A lone tyrosine is the only aromatic residue in this binding site, lying on a strand among leucine, valine and several charged side chains. It belongs to our target, a carboxypeptidase regulatory-like domain-containing protein from Hyphomicrobiales.

The target sequence, possibly one domain of the protein: MSDERILHHGRVTDRHGAGVGNALVYVVQGTASTPEIAVKCDAAGHFRLALPPGHFRIEARSMAGAIGATEFEASRDDERIAIILDE

The starting design, a minibinder of 71 residues: DLARLDYRATVREIDGSGRYNITVAARLTFGDATEPVTMRVFDVPRAEVGDRIAAVRGILERKLERFAAQQ

A model of the two together, with the target as the first chain:
Amino acid sequence: MSDERILHHGRVTDRHGAGVGNALVYVVQGTASTPEIAVKCDAAGHFRLALPPGHFRIEARSMAGAIGATEFEASRDDERIAIILDE
Amino acid sequence: DLARLDYRATVREIDGSGRYNITVAARLTFGDATEPVTMRVFDVPRAEVGDRIAAVRGILERKLERFAAQQ
């Protein structure tokens, strides 16, 4: 049983593929415990999120209040998290 | 109304830097069920503190919805 968290890279974009800066990214629910931290993405929408192995619902919320979500399977591999905001 | 979100935000400046760490401690309630939740945002410029607290409240409201649906 592993509690090790792996840093996963991701990006927040709008429905047109443009990066959305300064959005907050956070875990809503998952199969393992995660820190209760909302990380800020950079101006181009890039972020890093540390996750243990498991299945997670991850949301992003822009400063304007737009929300997007994705279901992500976290593993030892450095797979990328893609979140598209629902404008 | 069975669903309720109670929360308290704490804002602390990082070593006089003009940048802040925000901690929002909350309690999600649905009927008799309760769950404590904490959400933190680090390294926030002073001008954004209010907006970031509001964003965290929105996040916690979504968590309350999911908590209520599981009861």

The binder's third strand pairs with the backbone of target loop residues E36 and A38, while its helix lies across target L24, M63 and that tyrosine, Y26. All structures and binding outcomes here come from computation, with nothing measured. Each round mutates the best design so far, which we call the template.

What does V41L, on the binder's third strand, do in round 1?

Result: Predicted binding is weaker, and the template stays. Binder V41 rests against target L24 and K40, whereas the leucine variant has no reliable placement. Leucine is just as hydrophobic but longer and differently branched, so the difficulty may be one of fit.

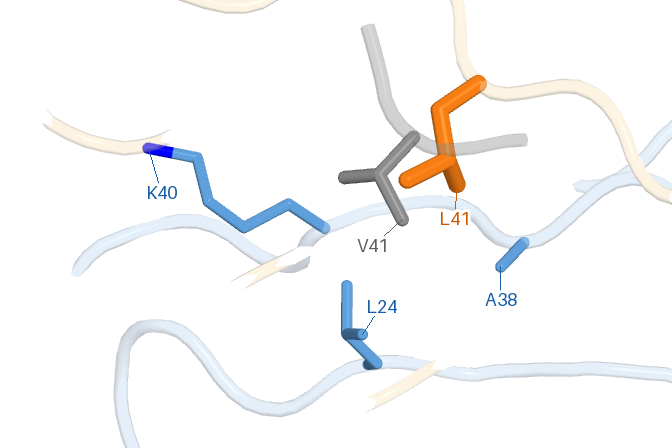
V41L beside target L24, A38 and K40, with the old side chain gray, the new one orange and target residues blue. Only one of the repeated predictions is pictured each time, with dashes for its possible hydrogen bonds; the text goes by what most predictions agree on, which may be fewer bonds.

How does V37H/E65R, changing the third strand and the helix, fare in round 2?

Result: A large predicted gain makes this the new template. Binder V37 had no lasting contact, but histidine, with its polar ring, leans on target E36 and hydrogen-bonds to it. Binder position 65 has no steady partner before or after. Elsewhere, binder E48 gains a salt bridge to target K40, while binder D43 loses its backbone hydrogen bond there. H37 offers the most direct explanation, although the mutations are not tested separately.

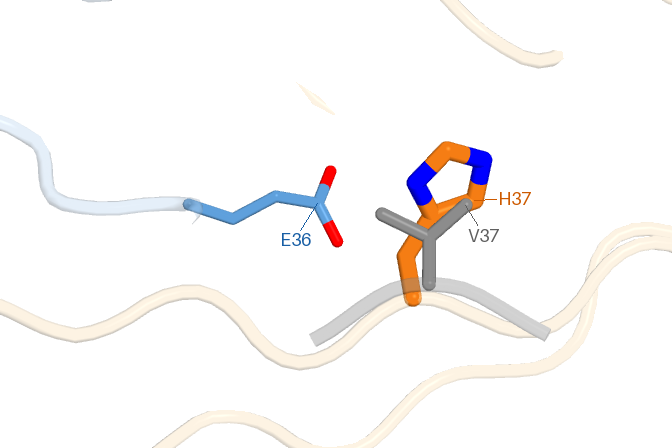
V37H next to target E36.

Round 3 tries R62A/K63E on the helix. What follows?

Result: The modelled interface deteriorates sharply, and neither mutation is kept. Binder R62 forms a salt bridge with target E59 and lies against I67, while binder K63 grazes target V27, V28 and E36. The variant cannot be placed with confidence. Removing positive charge and adding a carboxylate near these target glutamates is a plausible cause.

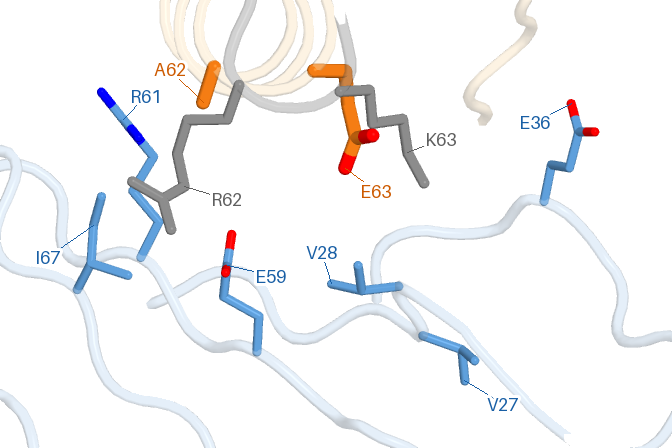
R62A/K63E with target V27, V28, E36, E59, R61 and I67.

What about T34V/H37V, both on the third strand, in round 4?

Result: This is expected to be a much weaker binder, so the template holds. Returning binder position 37 to valine trades the hydrogen bond to target E36 for a glancing touch. Binder position 34 has no steady contact either way. That suggests the histidine matters, though T34V could contribute.

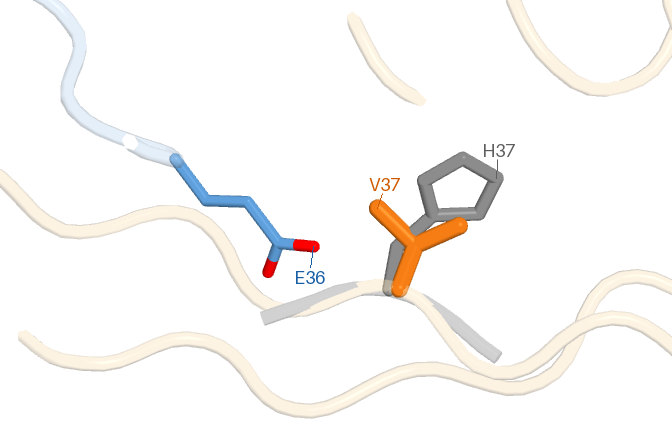
H37V alongside target E36.

Does T10S, on the first strand, make a difference in round 5?

Result: Predicted binding is essentially unchanged, and the template keeps T10. Neither threonine nor serine engages the target consistently, so the lost methyl group probably means little to the interface.

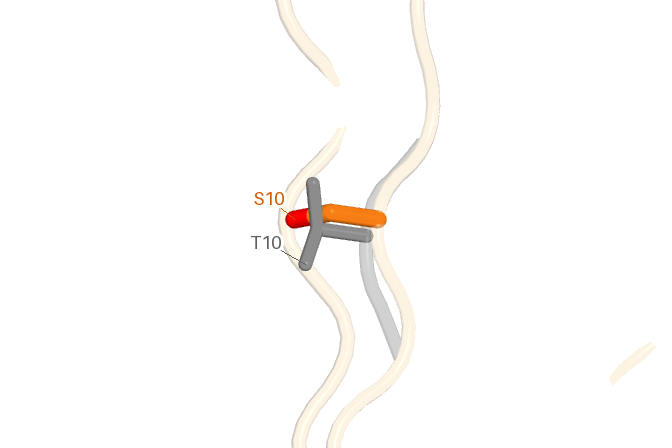
T10S, with no target residue near enough to draw.

What happens when round 6 swaps two helix charges with E48R/R52E?

Result: The predicted effect is strongly negative, and the swap is dropped. In the template, binder E48 pairs with target K40, while binder R52 hydrogen-bonds to the backbone of target N22 and lies along N22, L24 and K40. No dependable arrangement emerges for the variant. Net charge is preserved, which suggests that the position and shape of each side chain count here.

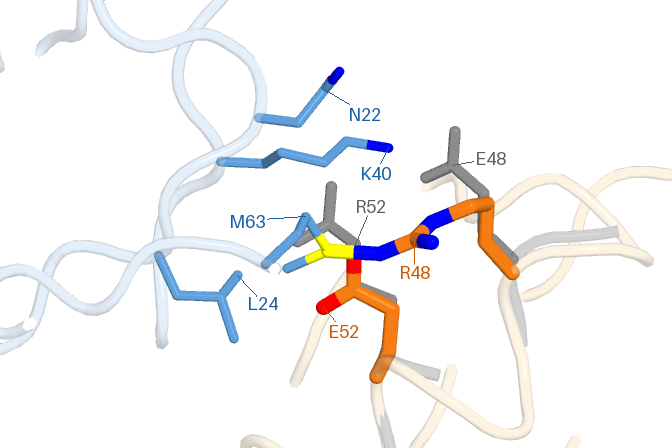
E48R/R52E among target N22, L24, K40 and M63.

And E48R/I59R, also on the helix, in round 7?

Result: A large predicted loss leaves the template as it is. The mutations remove both the acidic partner of target K40 and the isoleucine resting on target Y26, and the binder's position becomes uncertain. One arginine may repel the lysine, and the other may put charge into a hydrophobic contact, but their shares cannot be separated.

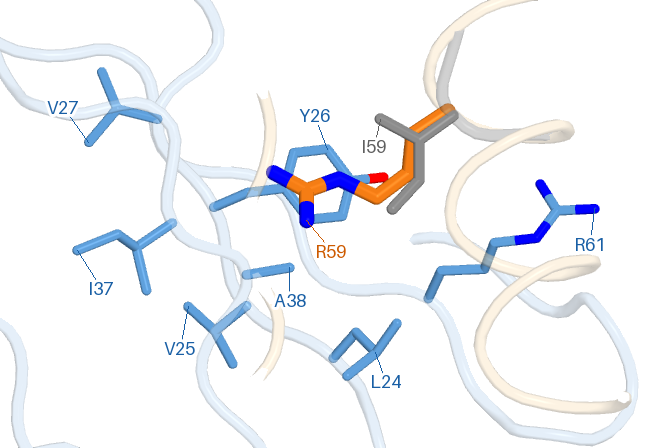
I59R, with the variant laid onto the earlier design's pose, near target residues including L24, Y26 and R61.

Where does round 8 lead, with T34V/R52F on the third strand and the helix?

Result: The modelled interface improves greatly, and both mutations enter the template. Binder F52 gives up arginine's hydrogen bond but nestles against target N22, L24, K40 and M63, and no longer puts a positive charge beside K40. Binder D43 regains its backbone hydrogen bond to target K40, binder E48 switches from that lysine to target N22, and binder A55 meets target M63.

An aromatic ring plausibly suits this patch of leucine, methionine and the lysine's hydrocarbon stem. Binder V34 still has no steady contact, making F52 the likelier contributor, though it is not tested alone.

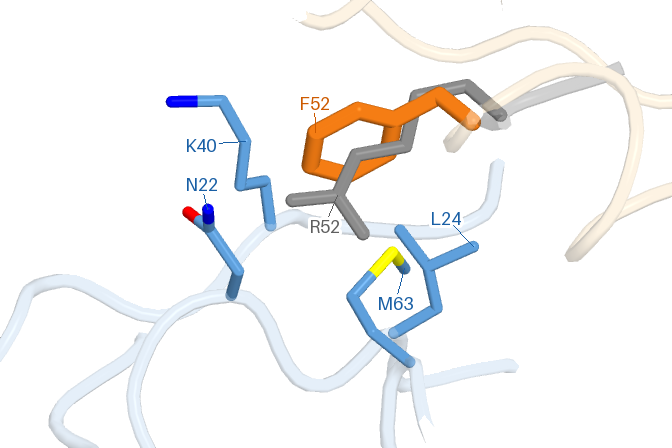
R52F with target N22, L24, K40 and M63.

How does the helix take A55K in round 9?

Result: Predicted binding is far weaker, so alanine stays. Binder A55 sits against target M63, and with lysine there the complex has no trustworthy arrangement. A long, charged side chain probably cannot fit where a methyl group does.

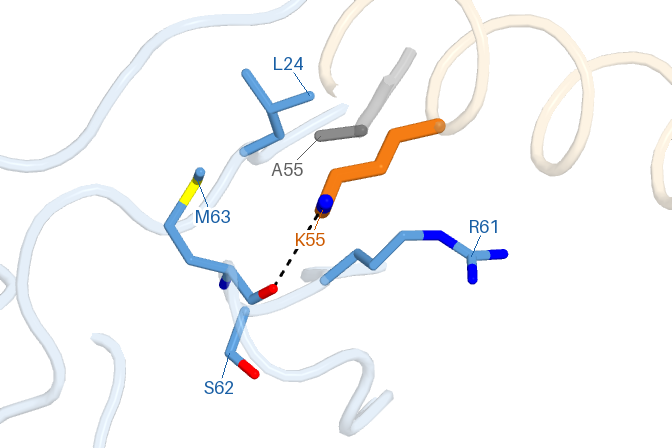
A55K near target L24, R61, S62 and M63.

What comes of the helix pair F52Q/I59V in round 10?

Result: The variant is expected to be a far weaker binder and is set aside. Of the ring's target partners, glutamine retains only M63. Valine at binder position 59 still reaches target Y26 and R61 but loses L24. Both mutations thus withdraw from target L24, a loss that the restored salt bridge from binder E48 to target K40 apparently cannot offset.

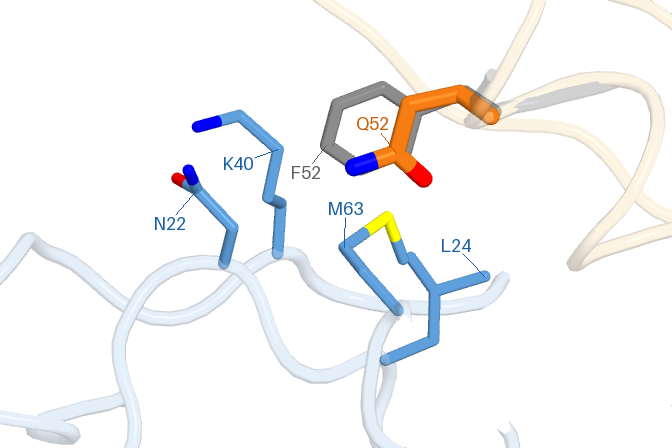
F52Q beside target N22, L24, K40 and M63.

Round 11 shortens a helix side chain with E48D. What is the effect?

Result: The predicted effect is about neutral, and E48 remains. Aspartate keeps the charge but loses the hydrogen bond to target N22 and finds no steady replacement. That bond therefore seems to contribute little.

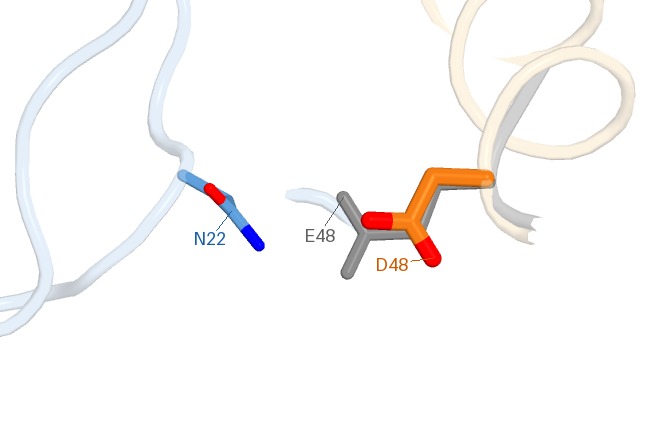
E48D and target N22.

What does round 12 bring with K63R, exchanging one basic helix residue for another?

Result: Predicted binding is stronger, and R63 joins the template. The lysine only brushes target V27, and the arginine only brushes target V28, so local contacts do not explain the gain. Farther away, binder H37 recovers its hydrogen bond and packing with target E36, which had lapsed in the previous template, while binder M39 leaves target Y26. The binder may be seated a little differently.

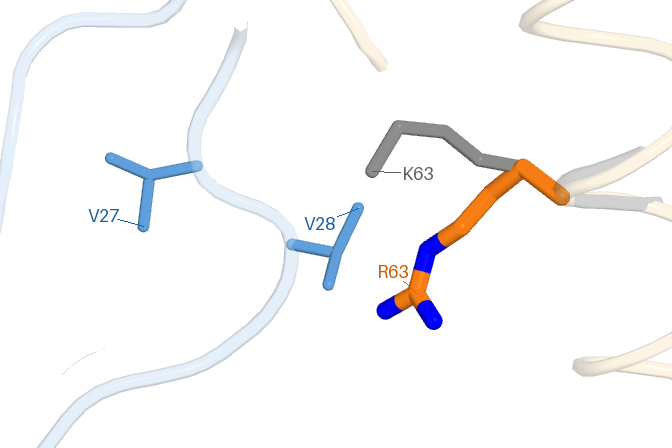
K63R near target V27 and V28.

How does V41A/F52I, spanning the third strand and the helix, do in round 13?

Result: The modelled interface deteriorates badly, and the template is retained. Binder position 41 loses target L24 and merely skims A38. Isoleucine at binder position 52 holds target K40 and M63 but lets go of N22 and L24, and binder H37 parts from target E36. Although binder A55 now reaches target L24, the smaller side chains seem to cover this patch poorly despite being hydrophobic.

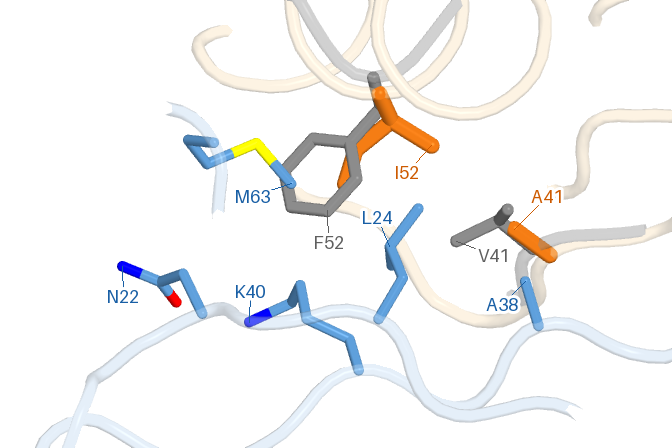
V41A/F52I among target N22, L24, A38, K40 and M63.

What of V44E/A55W, again on the third strand and the helix, in round 14?

Result: The predicted loss is large, and neither mutation carries forward. Binder V44 lightly touches target K40 and binder A55 abuts target M63, but the variant finds no convincing position. Crowding by tryptophan would agree with the A55K result, although the new glutamate may also play a part.

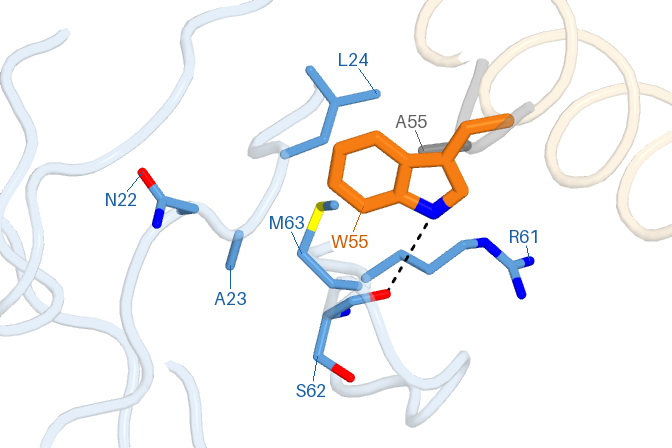
A55W with target residues including L24, R61 and M63.

Round 15 puts two glutamates on the helix with F52E/R63E. How does the design respond?

Result: Predicted binding is much weaker, leaving the template in place. Binder F52 had covered the patch around target L24, with binder R63 just reaching target V28. Now the binder sits differently: its E52 hydrogen-bonds to target H9 and forms a salt bridge with target R48, and its E63 pairs with target R5. These polar contacts appear to be a poor exchange for the original packing.

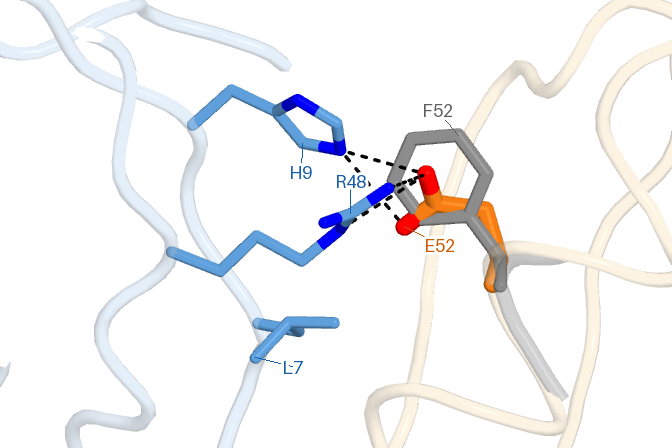
F52E, with the old binder laid onto the new pose, beside target L7, H9 and R48.

What does the helix pair E48Q/R62Y do in round 16?

Result: The predicted effect is heavily negative, and the pair is discarded. Tyrosine at binder position 62 still contacts target I67 but cannot form arginine's salt bridge to target E59. Binder Q48 hardly reaches target N22, and binder H37 and T38 lose their hydrogen bonds to target E36. Since losing the N22 bond cost little in round 11, R62Y is the stronger suspect, though it is not isolated.

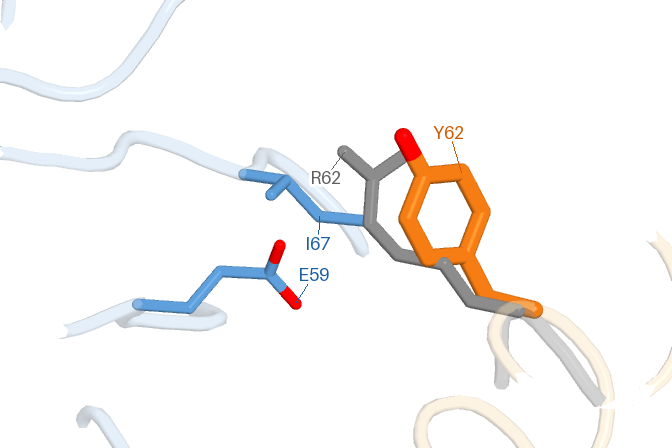
R62Y next to target E59 and I67.

The best design overall is the template from round 12, carrying T34V/V37H/R52F/K63R/E65R. It is expected to be a much stronger binder than the starting design, and its interface is modelled with confidence.

Its sequence: DLARLDYRATVREIDGSGRYNITVAARLTFGDAVEPHTMRVFDVPRAEVGDFIAAVRGILERRLRRFAAQQ

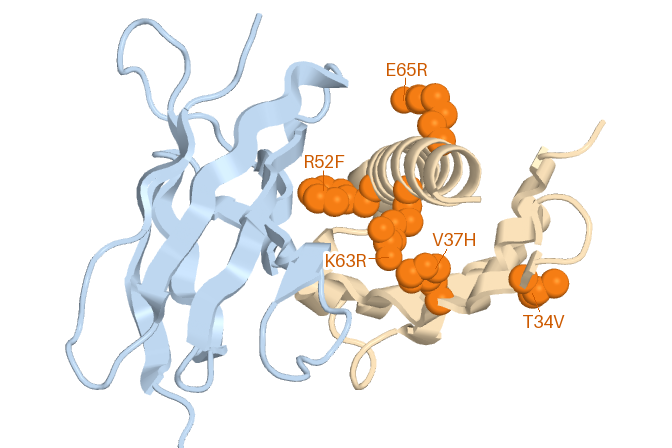
The whole final complex, with the target pale blue, the binder pale orange and side chains that differ from the start as orange spheres.

So what does this target want from a binder? The predictions favor hydrophobic cover over target L24, Y26 and M63. On the binder, that means an aromatic ring at position 52, a small alanine at 55, isoleucine at 59 and valine at 41. They also favor a third strand that pairs with the backbone of target E36 and A38, with a hydrogen-bonding histidine at binder position 37. Further along the helix, they favor arginine at 62 to meet target E59, and arginine over lysine at 63 for less obvious reasons.

The predictions argue against bulk at binder position 55 and leucine at 41. Variants that replace the ring at 52, remove the positive charge at 62, or introduce glutamate at 63 or arginine at 48 or 59 also fare poorly, though that evidence comes from paired mutations. Conservative changes at binder positions 10 and 48 appear to be tolerated.